Student: The target is an ArsR family transcriptional regulator from Halobacteria: MAGPHTSRLTETFDLLSHPYRRYVLYYLTRESEAVGIDTLAAVIANWDGDGTKTPPGSGRRDVETALRHTHLPKLADAGIVLFGTNADAIEFRATDRFDRILEETARLDGYMQTAPSE

The starting nanobody, numbered sequentially along its chain: QVQLQESGGGLVQPGGSLRLSCAASGFFFNIYEMYWVRQAPEKGLEWVSTISALYGRTYYKDSVKGRFTVSRDNAKNTLYLQMNSLKPEDAAQYYCAKNSNVIGPGTAESLSRGQGTQVTVSS

The predicted pose of the binder on its target:
């Protein structure tokens, strides 16, 4: 019989289904401190570029709007992030179980660990 | 266009010190995690150190921990590596590196890097 763990897993996969939410969480865990929404938008806007331009079809302003109104509220409602004392600063607040799942998605996304494999 | 220019290499005796610098331009340096990697003759690229973009959290390969210090100056778009207590096994071409995006693949070979600077440790 399915239990609460199945429901939590489905919710976890839903939270991690969108690349913006995954990328925000990867960046927050690497910095380990509060990060401004404008910085997170810059991170996503430069995701596939060489750091010099906004991705095609997805301006930095459009990314910030999506983060502010869709993705960050969704993560906050789940208790994964918190808005800090500065309302535009975001802190990571995940549990041990969520952290391990996030590490697995980082490997599947091909994103670097703190120590690249030799 | 992304440019990384390493400098500060040279010849040093065992136990000596060197400070490497990397001038970065053509990208938003302040949001990128930065890396030092090295390559000794007849060996592959080896990760040495990482520093995070905003709060400067540092990570080191075990064999250099306690001897090497990575730092960055975001106002000057510059990455540094202070190398103390140098050993013959530290002799290599040292590269300043970044991912092709803000967070990237998990191997040293996948990083964008400069031309490098040579560190030679005399026996």

All structures and binding effects here are computational predictions, not experimental measurements.

In the first trial, does Val102 to Pro leave affinity intact? This CDR3 valine rests against the target's Tyr27 and Val43.

Tutor: Predicted affinity actually increases, and this variant becomes the parent. Proline keeps target Val43 and trades Tyr27 for Trp47. Its rigid ring may also steady the loop.

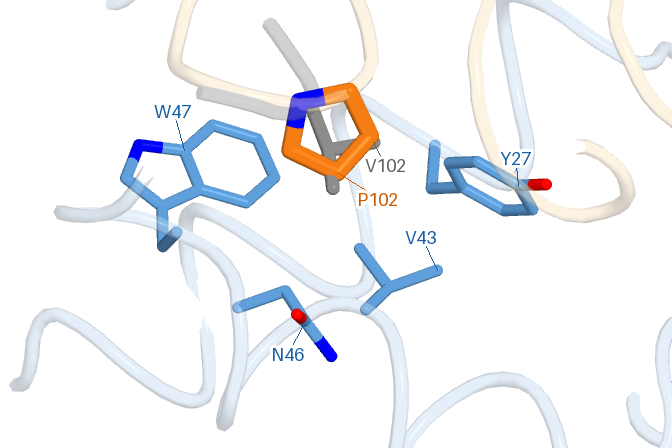
Val102 to Pro, with the old side chain gray, the new one orange, and target Tyr27, Val43, Asn46 and Trp47 blue. Each close-up shows one of several predicted models, with close polar atoms joined by dashes; only those that persist from model to model count as bonds in the text.

Student: Does Pro102 to Ser, beside target Val43 and Trp47, weaken the interaction?

Tutor: Yes, greatly, in the prediction. No reliable binding pose emerges. Serine probably lacks both the nonpolar surface and the stiffness that help here.

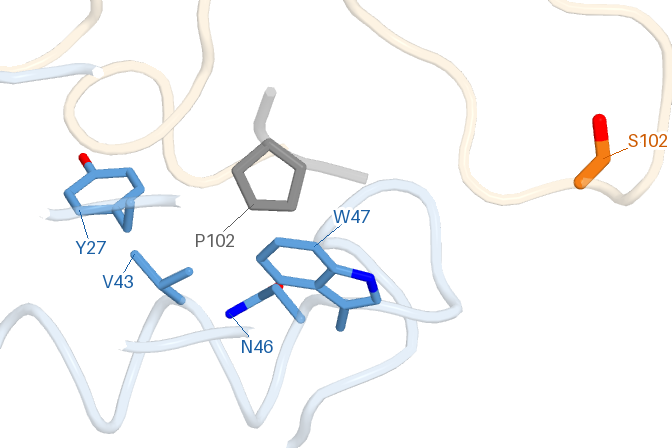
Pro102 to Ser, overlaid on the parent's pose near target Val43 and Trp47.

Student: The binder's Ala53 backbone hydrogen-bonds to target Glu31, and its Ser100 grazes target Asn46, Gly49 and Asp50. Can Ala53 to Val with Ser100 to Arg out-bind the parent?

Tutor: No, predicted binding falls far short, with no convincing pose. Either larger side chain might crowd the interface.

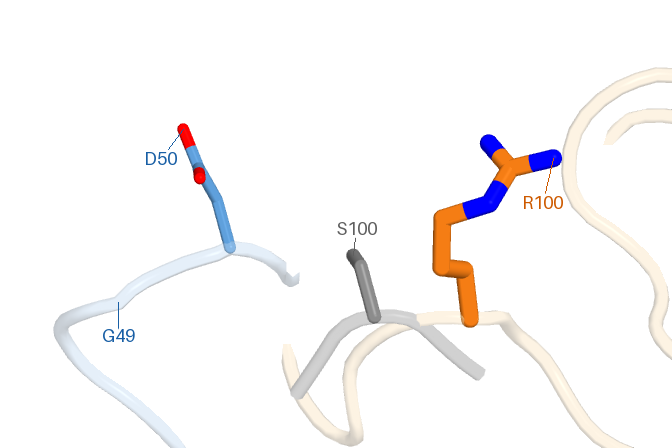
Ser100 to Arg near target Gly49 and Asp50.

Student: In CDR3, Ile103 nestles against target Tyr26, Tyr27, Arg30 and Trp47. What's the verdict on Ile103 to Pro?

Tutor: Unfavorable, with weaker predicted binding. The pose shifts, and proline only brushes target Tyr23. It seems too short to fill this aromatic patch.

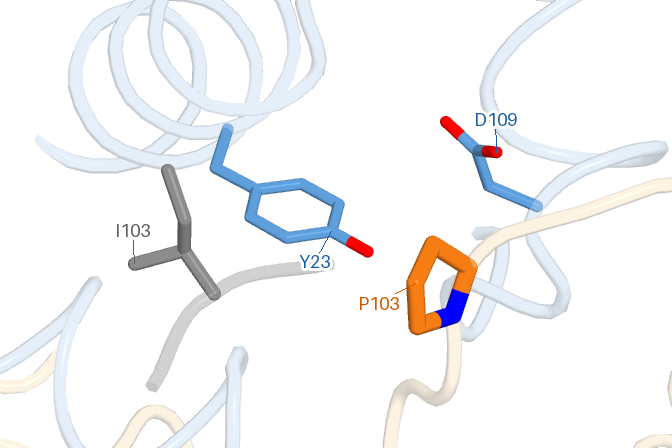
Ile103 to Pro near target Tyr23 and Asp109, with the parent overlaid on the new pose.

Student: Binder Glu33 forms a salt bridge with target Arg30, and binder Lys98 hydrogen-bonds to target Asp50's backbone. Do Glu33 to Asp and Lys98 to Tyr make it stickier?

Tutor: No, it is predicted to be far less sticky and has no dependable pose. The shorter aspartate may miss the arginine, though the tyrosine could also be responsible.

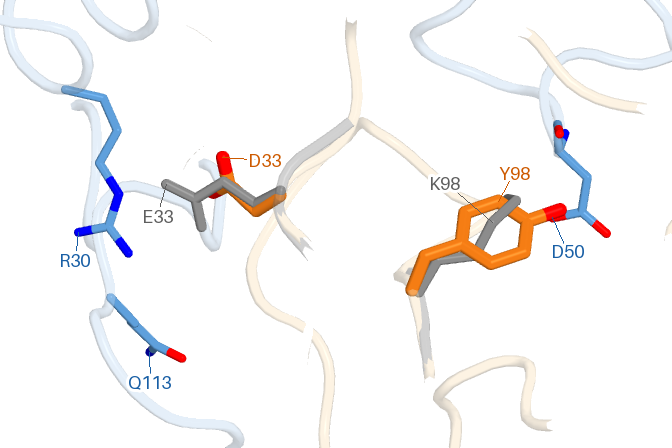
Glu33 to Asp and Lys98 to Tyr, overlaid on the parent's pose near target Arg30, Asp50 and Gln113.

Student: Ser52 in CDR2 lightly touches target Glu31. Is Ser52 to Arg worth pursuing?

Tutor: No, computed binding is much worse, and the pose is uncertain. Despite the opposite charge nearby, arginine may be too bulky here.

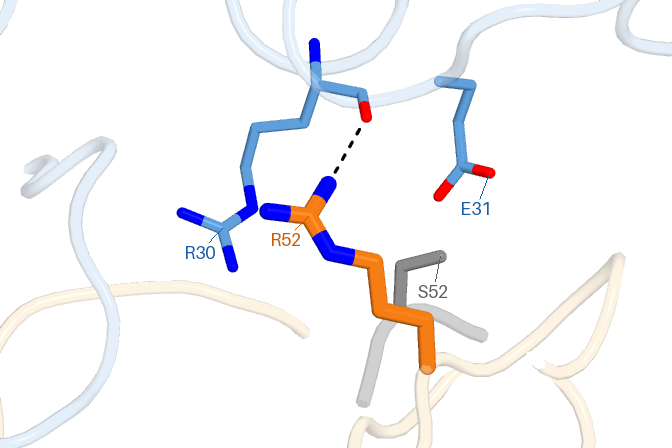
Ser52 to Arg near target Arg30 and Glu31.

Student: Does Ile103 to Phe, at the target's Tyr26, Tyr27, Arg30 and Trp47 patch, leave affinity intact?

Tutor: No, predicted affinity drops. The ring keeps target Trp47 and reaches Tyr23 but loses the rest, suggesting that shape matters as well as hydrophobicity.

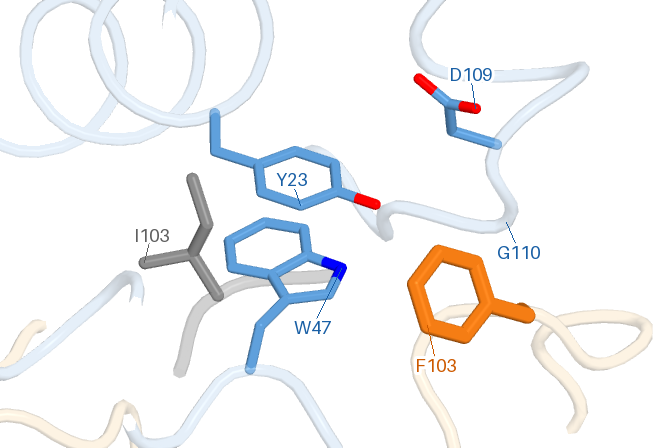
Ile103 to Phe near target Tyr23 and Trp47, with the parent overlaid on the new pose.

Student: Leu54 in CDR2 lies against target Tyr27, Glu31, Val35 and Thr39, its backbone bonded to that glutamate. Does Leu54 to Asn weaken the interaction?

Tutor: Yes, the modelled interaction is far weaker, without a settled pose. A polar amide probably cannot replace leucine's nonpolar packing.

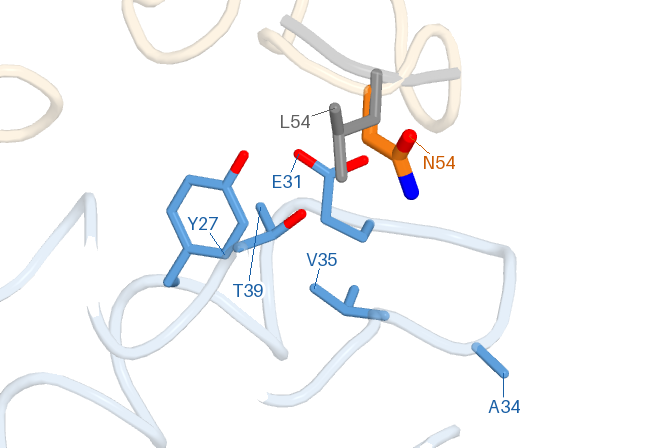
Leu54 to Asn near target Tyr27, Glu31, Val35 and Thr39.

Student: Binder Tyr55 touches target Glu31 and Glu33, with hydrogen bonds to Glu31 and Ala34. Binder Pro105 meets target Gln113 and Pro116. Can Tyr55 to Asn with Pro105 to Ile out-bind the parent?

Tutor: No, they tie in the prediction, so the parent stays. Asparagine loses target Ala34 but adds a hydrogen bond to Glu31's backbone, while isoleucine bonds backbone to backbone with target Met112. These gains may offset contacts lost here and elsewhere.

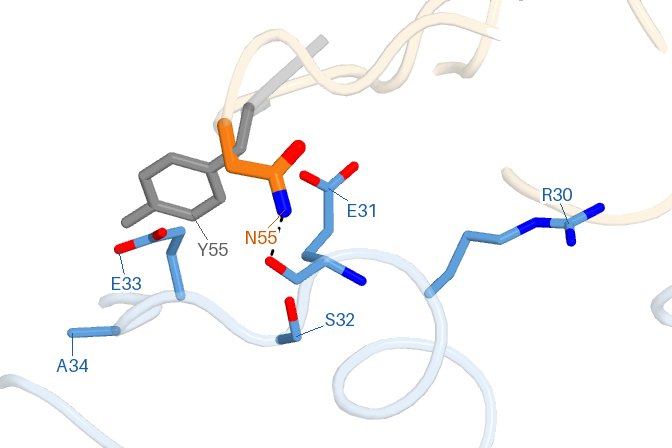
Tyr55 to Asn near target Glu31, Glu33 and Ala34.

Student: Asn101 in CDR3 leans on target Trp47 and Tyr111. What's the verdict on Asn101 to Asp?

Tutor: Unfavorable, with much weaker predicted binding and no trustworthy pose. The shape barely changes, so a negative charge against aromatic rings is the likely problem.

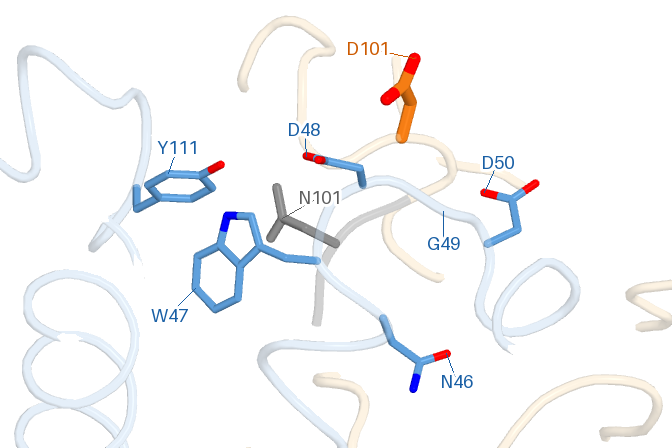
Asn101 to Asp, overlaid on the parent's pose near target Trp47, Asp48, Asp50 and Tyr111.

Student: Does Leu54 to Lys, against target Tyr27, Glu31, Val35 and Thr39, make the binder stickier?

Tutor: No, far less sticky as modelled, and it cannot be placed reliably. Together with the asparagine result, this suggests the spot needs a nonpolar side chain despite the nearby glutamate.

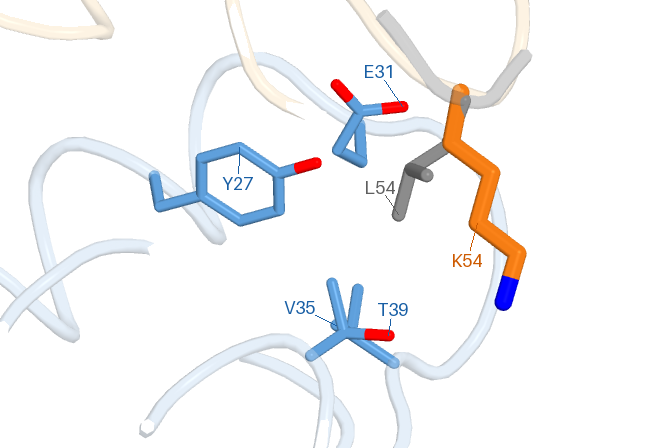
Leu54 to Lys near target Tyr27, Glu31, Val35 and Thr39.

Student: Phe28 in CDR1 contacts target Ala42 and Arg60, while Ala108 in CDR3 shares a backbone hydrogen bond with target Ser117. Is Phe28 to Asn with Ala108 to Leu worth pursuing?

Tutor: Yes, it is predicted to bind better, and both mutations enter the parent. Asparagine only skims target Ala42, and leucine has no steady partner. CDR1 loses contact with target Gly51, while binder Pro102 gains target Asn46. These contacts don't explain the improvement, and neither mutation can take sole credit.

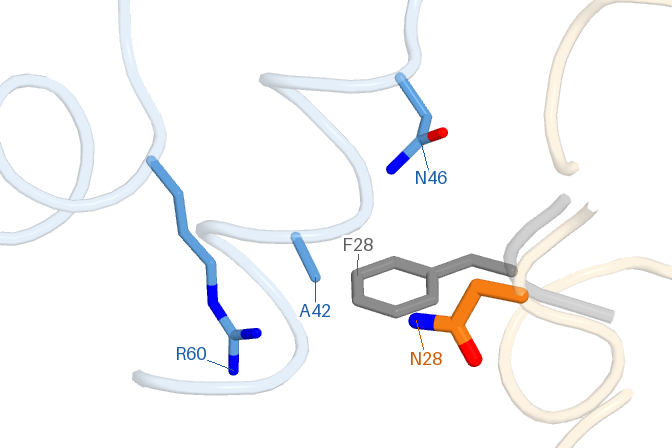
Phe28 to Asn near target Ala42, Asn46 and Arg60.

Student: Does Asn101 to Thr, against target Trp47 and Tyr111, leave affinity intact?

Tutor: Computed affinity actually rises, making this the parent. Threonine touches the same rings, and its methyl group may suit them better than an amide does.

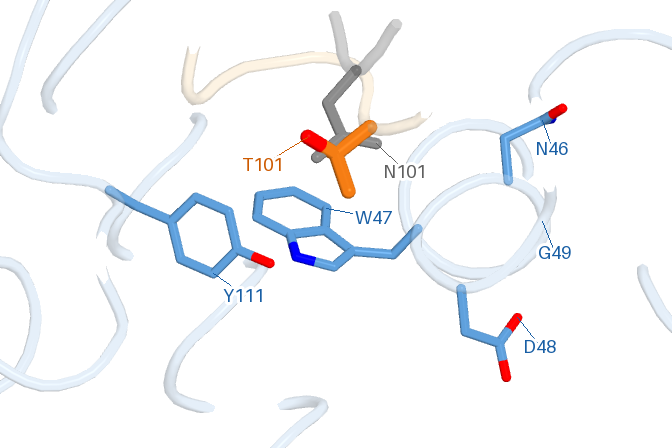
Asn101 to Thr near target Trp47 and Tyr111.

Student: Binder Ile103 now touches target Tyr111 as well as Tyr26, Tyr27, Arg30 and Trp47. Does Ile103 to Asp weaken the interaction?

Tutor: Yes, the prediction is far weaker, with no credible pose. Burying a carboxylate among aromatic rings probably costs more than the arginine could repay.

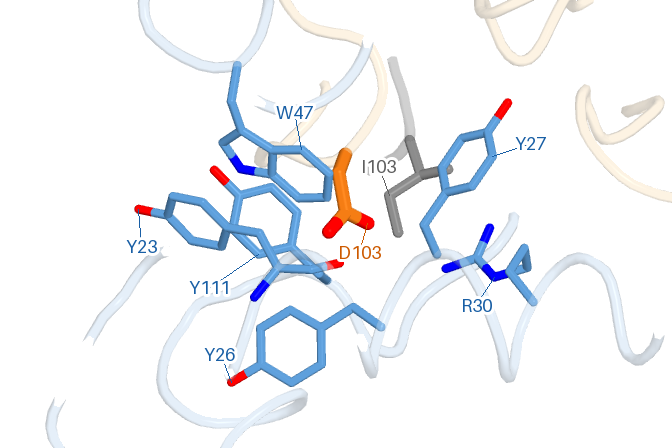
Ile103 to Asp, overlaid on the parent's pose near target Tyr26, Tyr27, Arg30 and Trp47.

Student: Binder Ser100 brushes target Asn46, Gly49 and Asp50, and binder Ile103 occupies that same patch. Can Ser100 to Lys with Ile103 to Phe out-bind the parent?

Tutor: No, it is predicted to fall far short. Lysine only grazes target Gly49, Asp50 and Gly51. Phenylalanine keeps the aromatic partners but swaps target Arg30 for Val43, and binder Ile31 and Tyr32 lose hydrogen bonds. Added bulk from either mutation may disturb the fit.

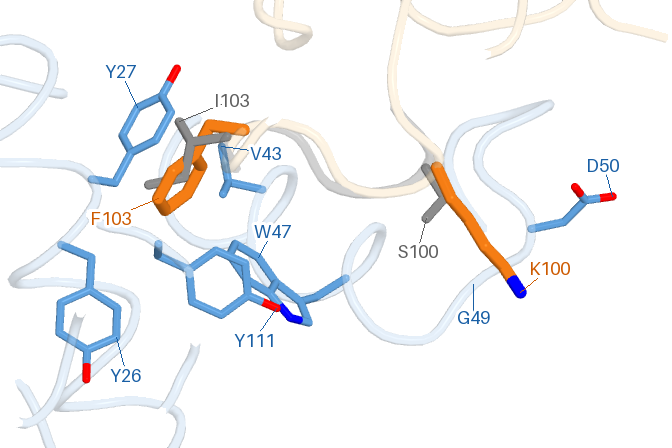
Ile103 to Phe and Ser100 to Lys near target Tyr27, Val43, Trp47 and Asp50.

Student: What's the verdict on Tyr55 to Arg, where the tyrosine engages target Glu31, Glu33 and Ala34?

Tutor: Unfavorable: modelled binding weakens. Arginine scarcely reaches target Glu31, and binder Leu54 loses target Tyr27. Since the asparagine-containing variant keeps hydrogen bonds here and ties, close fit probably matters more than opposite charge.

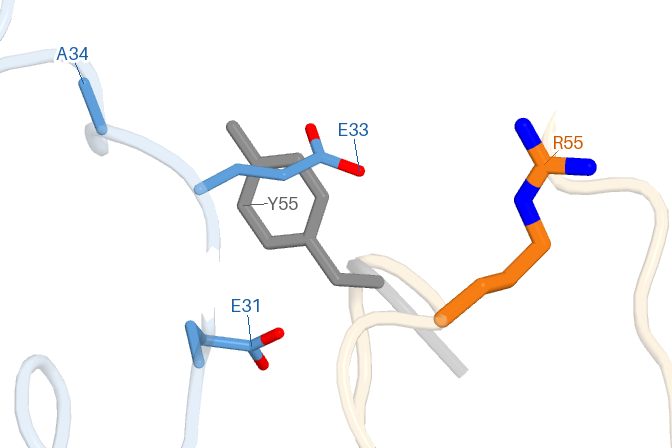
Tyr55 to Arg near target Glu31, Glu33 and Ala34.

Student: Does Ile103 to Phe alone, against the target's aromatic patch and Arg30, make the current parent stickier?

Tutor: No, it is predicted to be far less sticky, with no clear pose. The ring, probably too bulky, can therefore cause a large loss without the lysine.

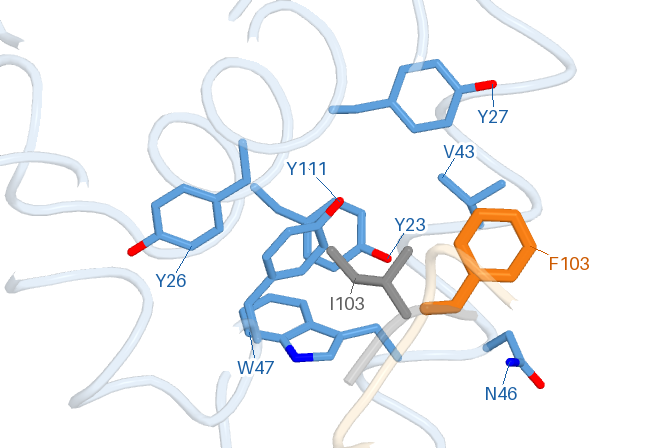
Ile103 to Phe near target Tyr26, Tyr27, Trp47 and Tyr111.

Student: Which design is best overall?

Tutor: The one carrying Val102 to Pro, Phe28 to Asn, Ala108 to Leu and Asn101 to Thr. Its interface is confidently modelled, and its predicted binding is far better than the start's: QVQLQESGGGLVQPGGSLRLSCAASGFNFNIYEMYWVRQAPEKGLEWVSTISALYGRTYYKDSVKGRFTVSRDNAKNTLYLQMNSLKPEDAAQYYCAKNSTPIGPGTLESLSRGQGTQVTVSS

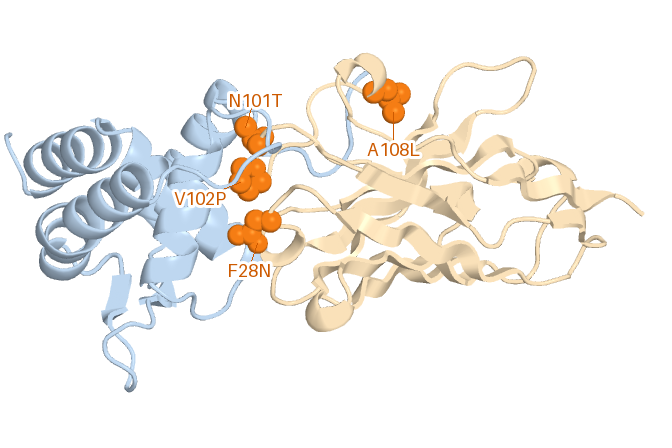
The final complex, with the target pale blue, the binder pale orange and the mutated side chains as orange spheres.

Student: What does this target want from a binder?

Tutor: The predictions favor compact, uncharged CDR3 side chains against the target's Tyr26, Tyr27, Val43, Trp47 and Tyr111: threonine at binder position 101, proline at 102 and isoleucine at 103. In CDR2, they favor a small residue at 52, nonpolar leucine at 54 and a close-fitting hydrogen-bonding residue at 55, with the loop's backbone gripping target Glu31.

The best model also keeps binder Glu33 paired with target Arg30, while binder Pro105, Gly106 and Leu108 line the target's tail from Gln113 to Ser117.

The predictions argue against aspartate at binder 101 or 103, serine at 102, proline or phenylalanine at 103, and polar residues at 54. They also discourage adding arginine or lysine just because an acidic target residue is near: every such variant here is predicted to bind worse.